The target is NrdH-redoxin from Bacillota, with this sequence: MAHKVEVYVQPGCADCRQAEEFLRELGIPFESYDVTADPEAYDRLVNRYESRVTATVVIDGQVFRGFGRNREAIARALQD

The starting antibody Fv, numbered sequentially along its heavy (H:) and light (L:) chains, is: VH: QVQLVQSGAEVKKPGASVKLSCKASGFTSNNFAISWVRQAPGQGLEWMGEIDQEEGGTNYAQKFQGRVTITADTSTSTAYMELSSLRSEDTAVYYCARGPSFVSDDNTPSFSTPLKSWGQGTLVTVSS VL: DIQMTQSPSSLSASVGDKVTITCHASQGIGFLLAWYQQKPGKAPKPLIYAASKLFSGVPSRFSGGGSGADYTLTISSLQPEDFATYYCQQTLELPLTFGQGTKVEIK

Folding the sequences together gives this model.
């Protein structure tokens, strides 16, 4: 089953690099959004997803604030 | 609609402490943070610190480090701010305000945010 | 810490005037700037975030702009309810920092 996966990132974020690498290694398509460069991505993160954390991973609308701290839960969400 | 309702005005002597409350209502989860911002009479806005309502992580402005303690009670959706060793210059209106959720993790950067919803303010007067 | 400097500190204007307030950040902050309106005895009210996006319910006569480290708040046609003090805030990093405020008074 294909998932809609979004990753919200900023420059210099180690957690962000780890999130993207994890998804690439699993062959999961995702969109990556730099919230310091993209006002529309910033708006979605802050207002729609009520987060100011990078990485924030969104899978089919489910919000995970931080990748490393949520790695197991993210992996489980991707198996559905 | 999220609403923030603050405790009533306080009059304190120098050297005392004050503990203010900020009750949040109209939300469906604790996925938000509460900031405390003060305003001395005729002056601008000064951020003091914040707490994440779900995880309890805090950030403090360096000026207030050691004098301010911010706590939360998730069962009552209430944040508290305690300021110790009060001085006359601490006379101000103290606001709580809501922003997006954050985490306390060195590997997971957070950024500053606009404050969307503000409480009505609590006047604290410090005089001898 | 990022210092925010507003100008002017106050201005007098008439209903219908176009009003422009500026805000300078001590370093580049991109689009990460917000504006607030505050009336005496009231909490600040959010107006603009991300430099130019209006918060819900804010009249379209308010607009924001700017680039680099310099930003503007414009009220295209001042209304009686717009006499207030306005604050900018950088939204890049902690600590949250605000400009000193600009008081808009009736002429």

All structures and binding outcomes described here come from computation rather than experiment.

The first variant, H:V103I, is predicted to leave affinity for the target about as it is. H:Val103, in CDR-H3, rests against target Val53 and Arg69. Isoleucine keeps both neighbors and reaches target Arg65, but H:Ser101 loses that same arginine and H:Pro100 loses target Val46. The longer side chain seems mainly to redistribute the packing, and the starting design remains the current lead.

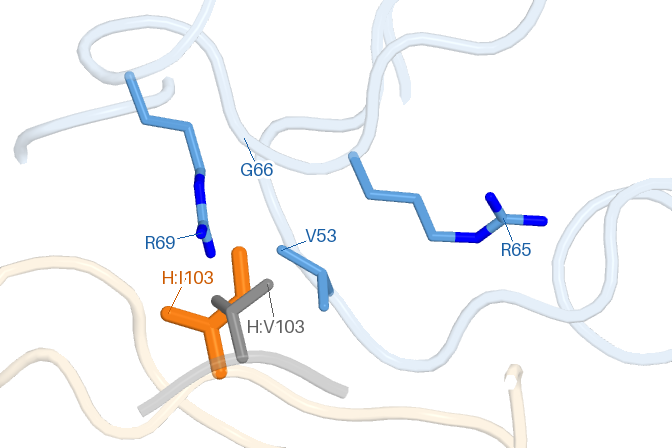
H:V103I is shown with the old side chain in gray, the new one in orange, and target Val53, Arg65, Gly66 and Arg69 in blue. Only one of the repeated predictions is pictured each time, with dashes for its possible hydrogen bonds; the description keeps to bonds found in a majority of the models.

Carrying H:T113K/L:L32M/L:Y49R, the binder is expected to attach far less firmly. Methionine in CDR-L1 preserves the contact with target Tyr42, and the framework arginine replaces a hydrogen bond to target Asp43 with a salt bridge. In CDR-H3, however, lysine puts a positive charge beside target Arg52, where neutral threonine had packed, and H:Phe111 loses target Leu45 and Val46. Repulsion is a plausible cause, although none of these swaps is tested alone. All are discarded.

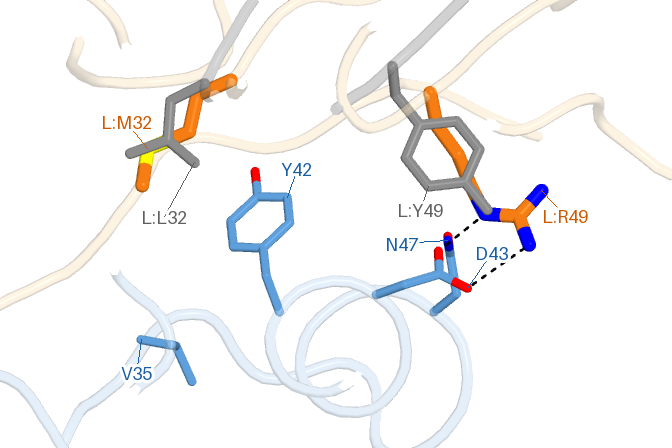
L:Y49R and L:L32M appear with target Val35, Tyr42, Asp43 and Asn47.

With H:S101Y/H:F102K/L:T91S, the binder likely ranks below the current lead in predicted affinity. H:Tyr101 retains the backbone hydrogen bonds to target Glu50 and Arg52 and adds contact with target Val53, while L:Ser91 in CDR-L3 only grazes target Tyr42, as threonine did. H:Lys102 still lies against target Arg52, but offers a positive charge in place of an aromatic ring, normally a good partner for arginine. That exchange may contribute to the loss, and the set is dropped.

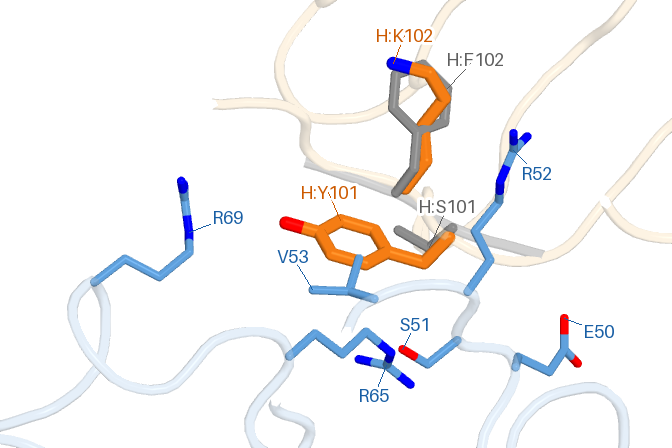
H:S101Y and H:F102K are drawn with target Glu50, Ser51, Arg52, Val53, Arg65 and Arg69.

Relative to the current lead, H:N59S/L:F31V/L:T91S is predicted to bind about the same. Serine in CDR-H2 gives up a marginal contact with target Arg52, and L:Ser91 stays peripheral. In CDR-L1, L:Phe31 covers target Thr36 through Pro39 and Tyr42; valine packs against only Ala37 and Pro39 but gains a backbone hydrogen bond to Thr36. Elsewhere, H:Asp105 forms a salt bridge with target Arg69. Gains and losses may cancel, and the starting design stands.

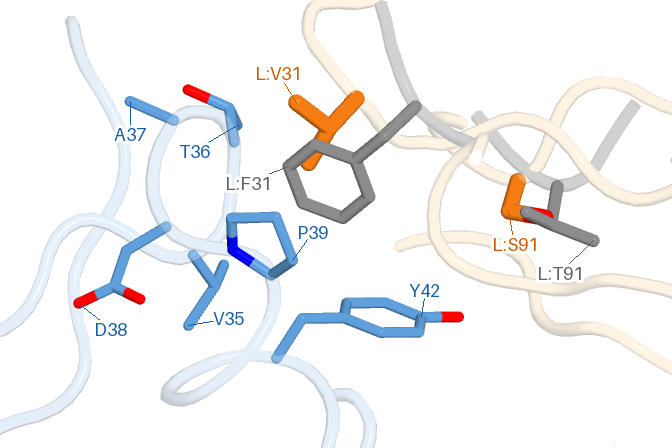
L:F31V and L:T91S are shown beside target Val35 through Pro39 and Tyr42.

The H:P100A/H:S101A/H:P109I variant is predicted to gain affinity. All three swaps lie in CDR-H3. H:Ala100 loses the proline's contact with target Val46, whereas H:Ala101 keeps the serine's backbone hydrogen bonds, which need no hydroxyl. H:Ile109 preserves the contact with target Cys13 and the backbone bond to target Thr54, and extends to target Gln10. Nearby, H:Asn107 and H:Thr108 settle against target Asp15, and H:Asp105 pairs with target Arg69. The loop appears to fit more closely, though this variant cannot apportion the credit. It becomes the current lead.

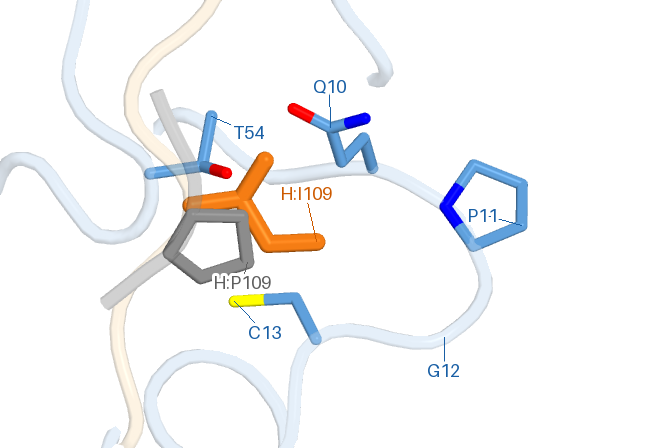
H:P109I appears with target Gln10, Pro11, Gly12, Cys13 and Thr54.

Put simply, H:F102M/H:T113M/L:K53H makes the modelled binder stick far less tightly. H:Met102 still meets target Arg52, though without an aromatic face, and H:Met113 leaves that arginine for target Val46. In CDR-L2, histidine reduces the lysine's salt bridge with target Glu40 to a hydrogen bond and gives up packing against target Pro39 and Asp43. The H:Asp105 salt bridge also disappears. Weaker charge pairing and poorer enclosure of target Arg52 could both matter, and the swaps are not kept.

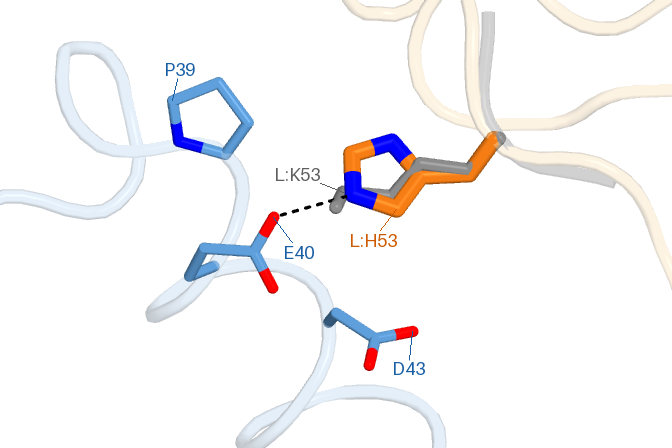
L:K53H is drawn with target Pro39, Glu40 and Asp43.

The swap H:T108A leaves predicted affinity essentially as it is. H:Thr108, in CDR-H3, touches target Asp15, Val53 and Thr54, of which alanine retains only Asp15. The backbone bond from H:Asn107 to that aspartate is also lost, and the negative H:Asp105 comes close to it. The contacts do not explain why this costs so little. The current lead keeps threonine.

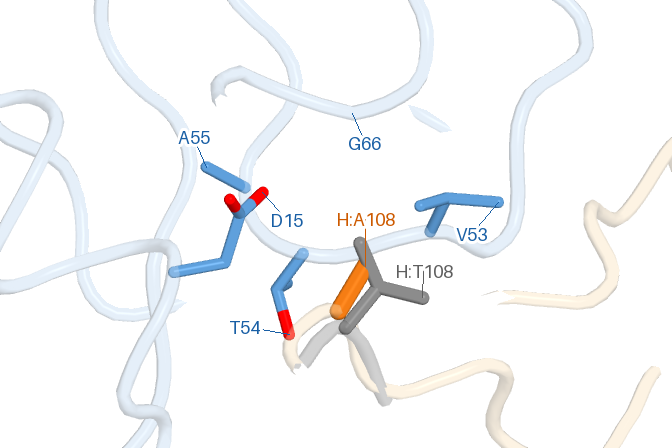
H:T108A is shown among target Asp15, Val53, Thr54, Ala55 and Gly66.

Carrying H:F111S, the binder is expected to attach with roughly equal firmness. H:Phe111, in CDR-H3, nestles among target Tyr42, Leu45, Val46, Arg52 and Val53. Serine surrenders this packing, but keeps the main-chain hydrogen bonds to target Arg52 and adds a bond from its hydroxyl to that residue's backbone. The position may therefore depend more on its backbone than on its ring, or the new bond may compensate. Phenylalanine is retained.

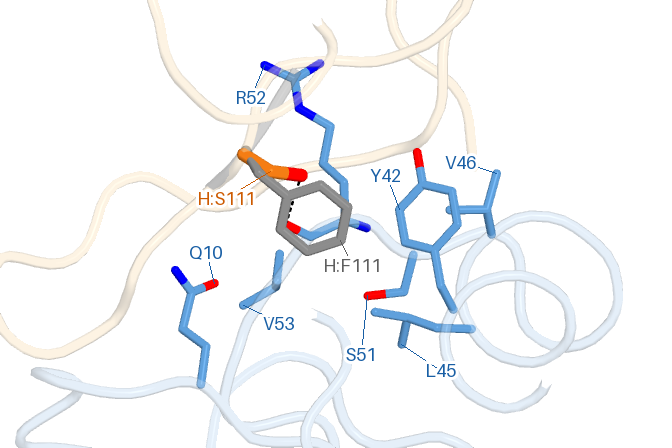
H:F111S appears with target residues including Tyr42, Leu45, Val46, Arg52 and Val53.

With H:E55K, the binder is predicted to rank below the current lead. H:Glu55, in CDR-H2, forms a salt bridge with target Arg69, whereas lysine scarcely reaches the arginine and shares its charge. A new hydrogen bond from the H:Ala100 backbone to target Arg52 apparently does not make up the difference. This isolated swap suggests that the acidic partner is useful, and glutamate stays.

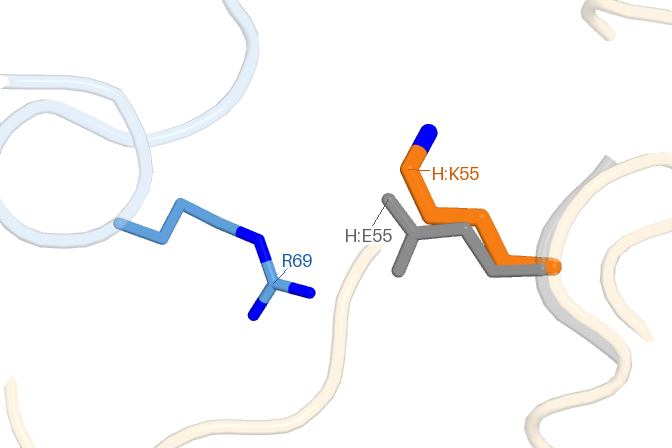
H:E55K is drawn beside target Arg69.

Relative to the current lead, H:F32L/H:R98K/H:F111W is computed to bind worse. Leucine in CDR-H1 brushes target Glu50 as phenylalanine did, and H:Lys98 in CDR-H3 maintains the salt bridge to it. H:Trp111 keeps the backbone bonds and the contact with target Tyr42, but its remaining packing shifts from target Leu45, Val46, Arg52 and Val53 to Gln10, Val35 and Thr36. The larger ring may fit poorly, although the other swaps cannot be cleared. None is carried forward.

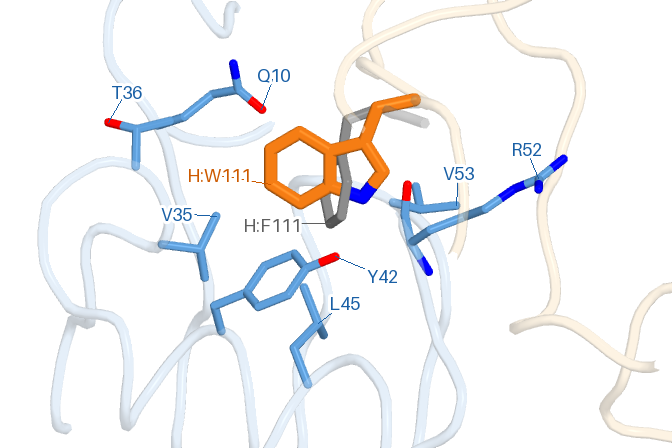
H:F111W is shown with target Gln10, Val35, Thr36, Tyr42, Leu45, Arg52 and Val53.

The H:A100P variant is expected to gain affinity for the target. Restoring the original proline recovers the contact with target Val46 while preserving those with target Glu50, Ser51 and Arg52. Its ring supplies nonpolar surface and may also steady the loop beside the backbone bonds of H:Ala101. By inference, the earlier gain comes from H:S101A, H:P109I or both, despite the loss of this proline. This variant becomes the current lead.

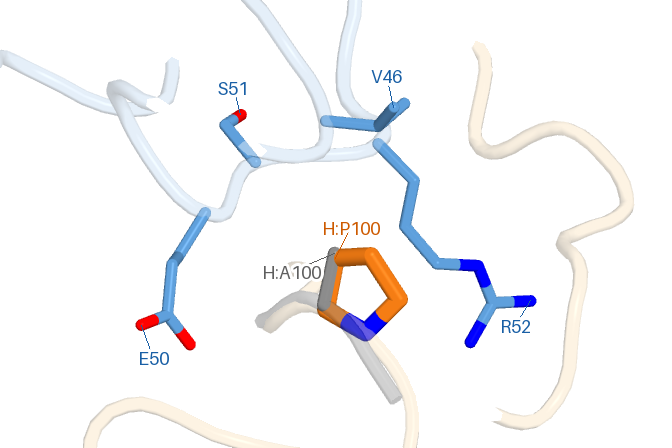
H:A100P appears with target Val46, Glu50, Ser51 and Arg52.

In plain terms, H:D105R is predicted to make the binder stick much less tightly. H:Asp105, in CDR-H3, forms a salt bridge with target Arg69. The replacement still touches that residue, but now two positive groups lie together. Lost attraction and added repulsion probably account for the large drop, echoing the charge reversal at H:Glu55. Aspartate is kept.

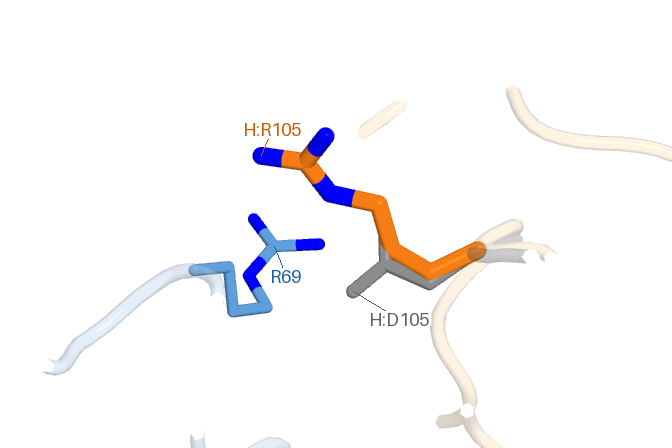
H:D105R is shown next to target Arg69.

The swap L:L32F greatly weakens predicted affinity. L:Leu32, in CDR-L1, lies against target Tyr42, and phenylalanine keeps that contact while adding target Thr36. H:Ile109 also gains a hydrogen bond to target Thr54, and H:Thr113 reaches target Val46. These additions do not explain the decline, and crowding by the rigid ring is only a conjecture. Leucine remains in the current lead.

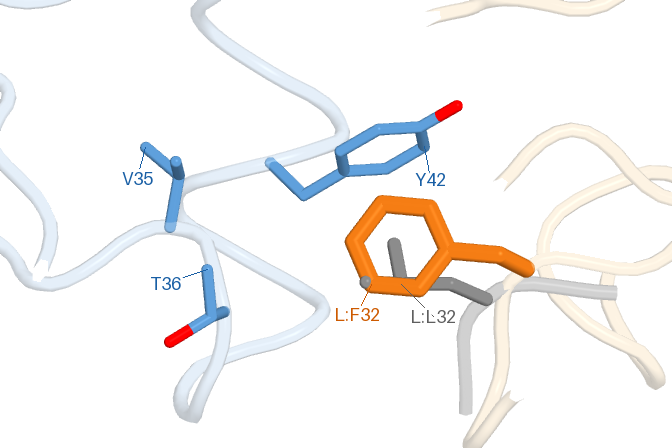
L:L32F is drawn with target Val35, Thr36 and Tyr42.

Carrying H:T108A, now alongside the restored H:Pro100, the binder is expected to attach about as firmly as the current lead. Alanine again holds on to target Asp15 and releases target Val53 and Thr54, this time without changing contacts elsewhere. Agreement across both backgrounds suggests that the threonine's extra packing contributes little. The swap is not adopted.

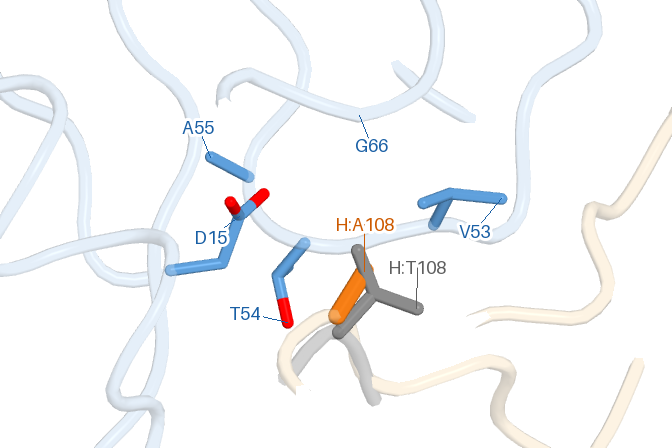
H:T108A appears beside target Asp15, Val53, Thr54, Ala55 and Gly66.

With H:F111L, the binder likely ranks alongside the current lead in computed affinity. Of the ring's packing partners, leucine keeps only target Tyr42, but the backbone bonds to target Arg52 persist, and H:Ile109 gains a hydrogen bond to target Thr54. Together with the serine result, this suggests that an aromatic side chain is dispensable here. The current lead is unchanged.

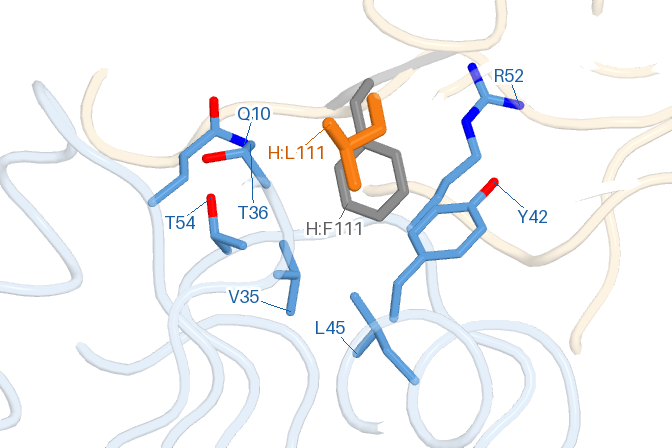
H:F111L is shown with target Gln10, Val35, Thr36, Tyr42, Leu45, Arg52 and Thr54.

The best design overall differs from the start by H:S101A/H:P109I and is predicted to bind far better, with a confidently modelled interface. Its sequence is: VH: QVQLVQSGAEVKKPGASVKLSCKASGFTSNNFAISWVRQAPGQGLEWMGEIDQEEGGTNYAQKFQGRVTITADTSTSTAYMELSSLRSEDTAVYYCARGPAFVSDDNTISFSTPLKSWGQGTLVTVSS VL: DIQMTQSPSSLSASVGDKVTITCHASQGIGFLLAWYQQKPGKAPKPLIYAASKLFSGVPSRFSGGGSGADYTLTISSLQPEDFATYYCQQTLELPLTFGQGTKVEIK

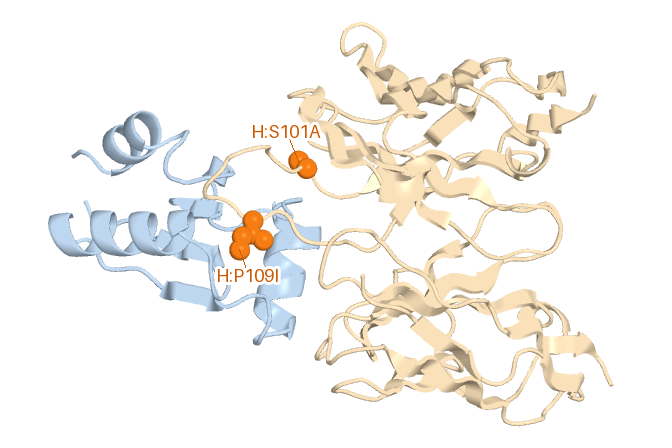
The whole complex is shown with the target in pale blue, the binder in pale orange, and the H:S101A/H:P109I side chains as orange spheres.

Against this target, the predictions favor a CDR-H3 that hydrogen-bonds backbone to backbone: H:Ala101 with target Glu50 and Arg52, H:Phe111 with target Arg52, and H:Ile109 with target Thr54. The preferred side chains are proline at H:100, reaching target Val46, and the nonpolar pair of alanine at H:101 and isoleucine at H:109, whose separate contributions are unresolved. Smaller residues are tolerated at H:108 and H:111, as is isoleucine at H:103, without evident benefit.

The predictions also favor complementary charge, most clearly acidic residues at H:55 and H:105 facing target Arg69. Combined swaps give less certain support for keeping aromatic H:Phe102 and small, neutral H:Thr113 around target Arg52, and L:Lys53 opposite target Glu40. Salt bridges from H:Glu50 to target Arg52 and from H:Arg98 to target Glu50 fit the same pattern, though neither is tested alone. The changes to avoid are positive charges beside target Arg69 and probably Arg52, phenylalanine in place of L:Leu32 against target Tyr42, and possibly a ring as large as tryptophan at H:111.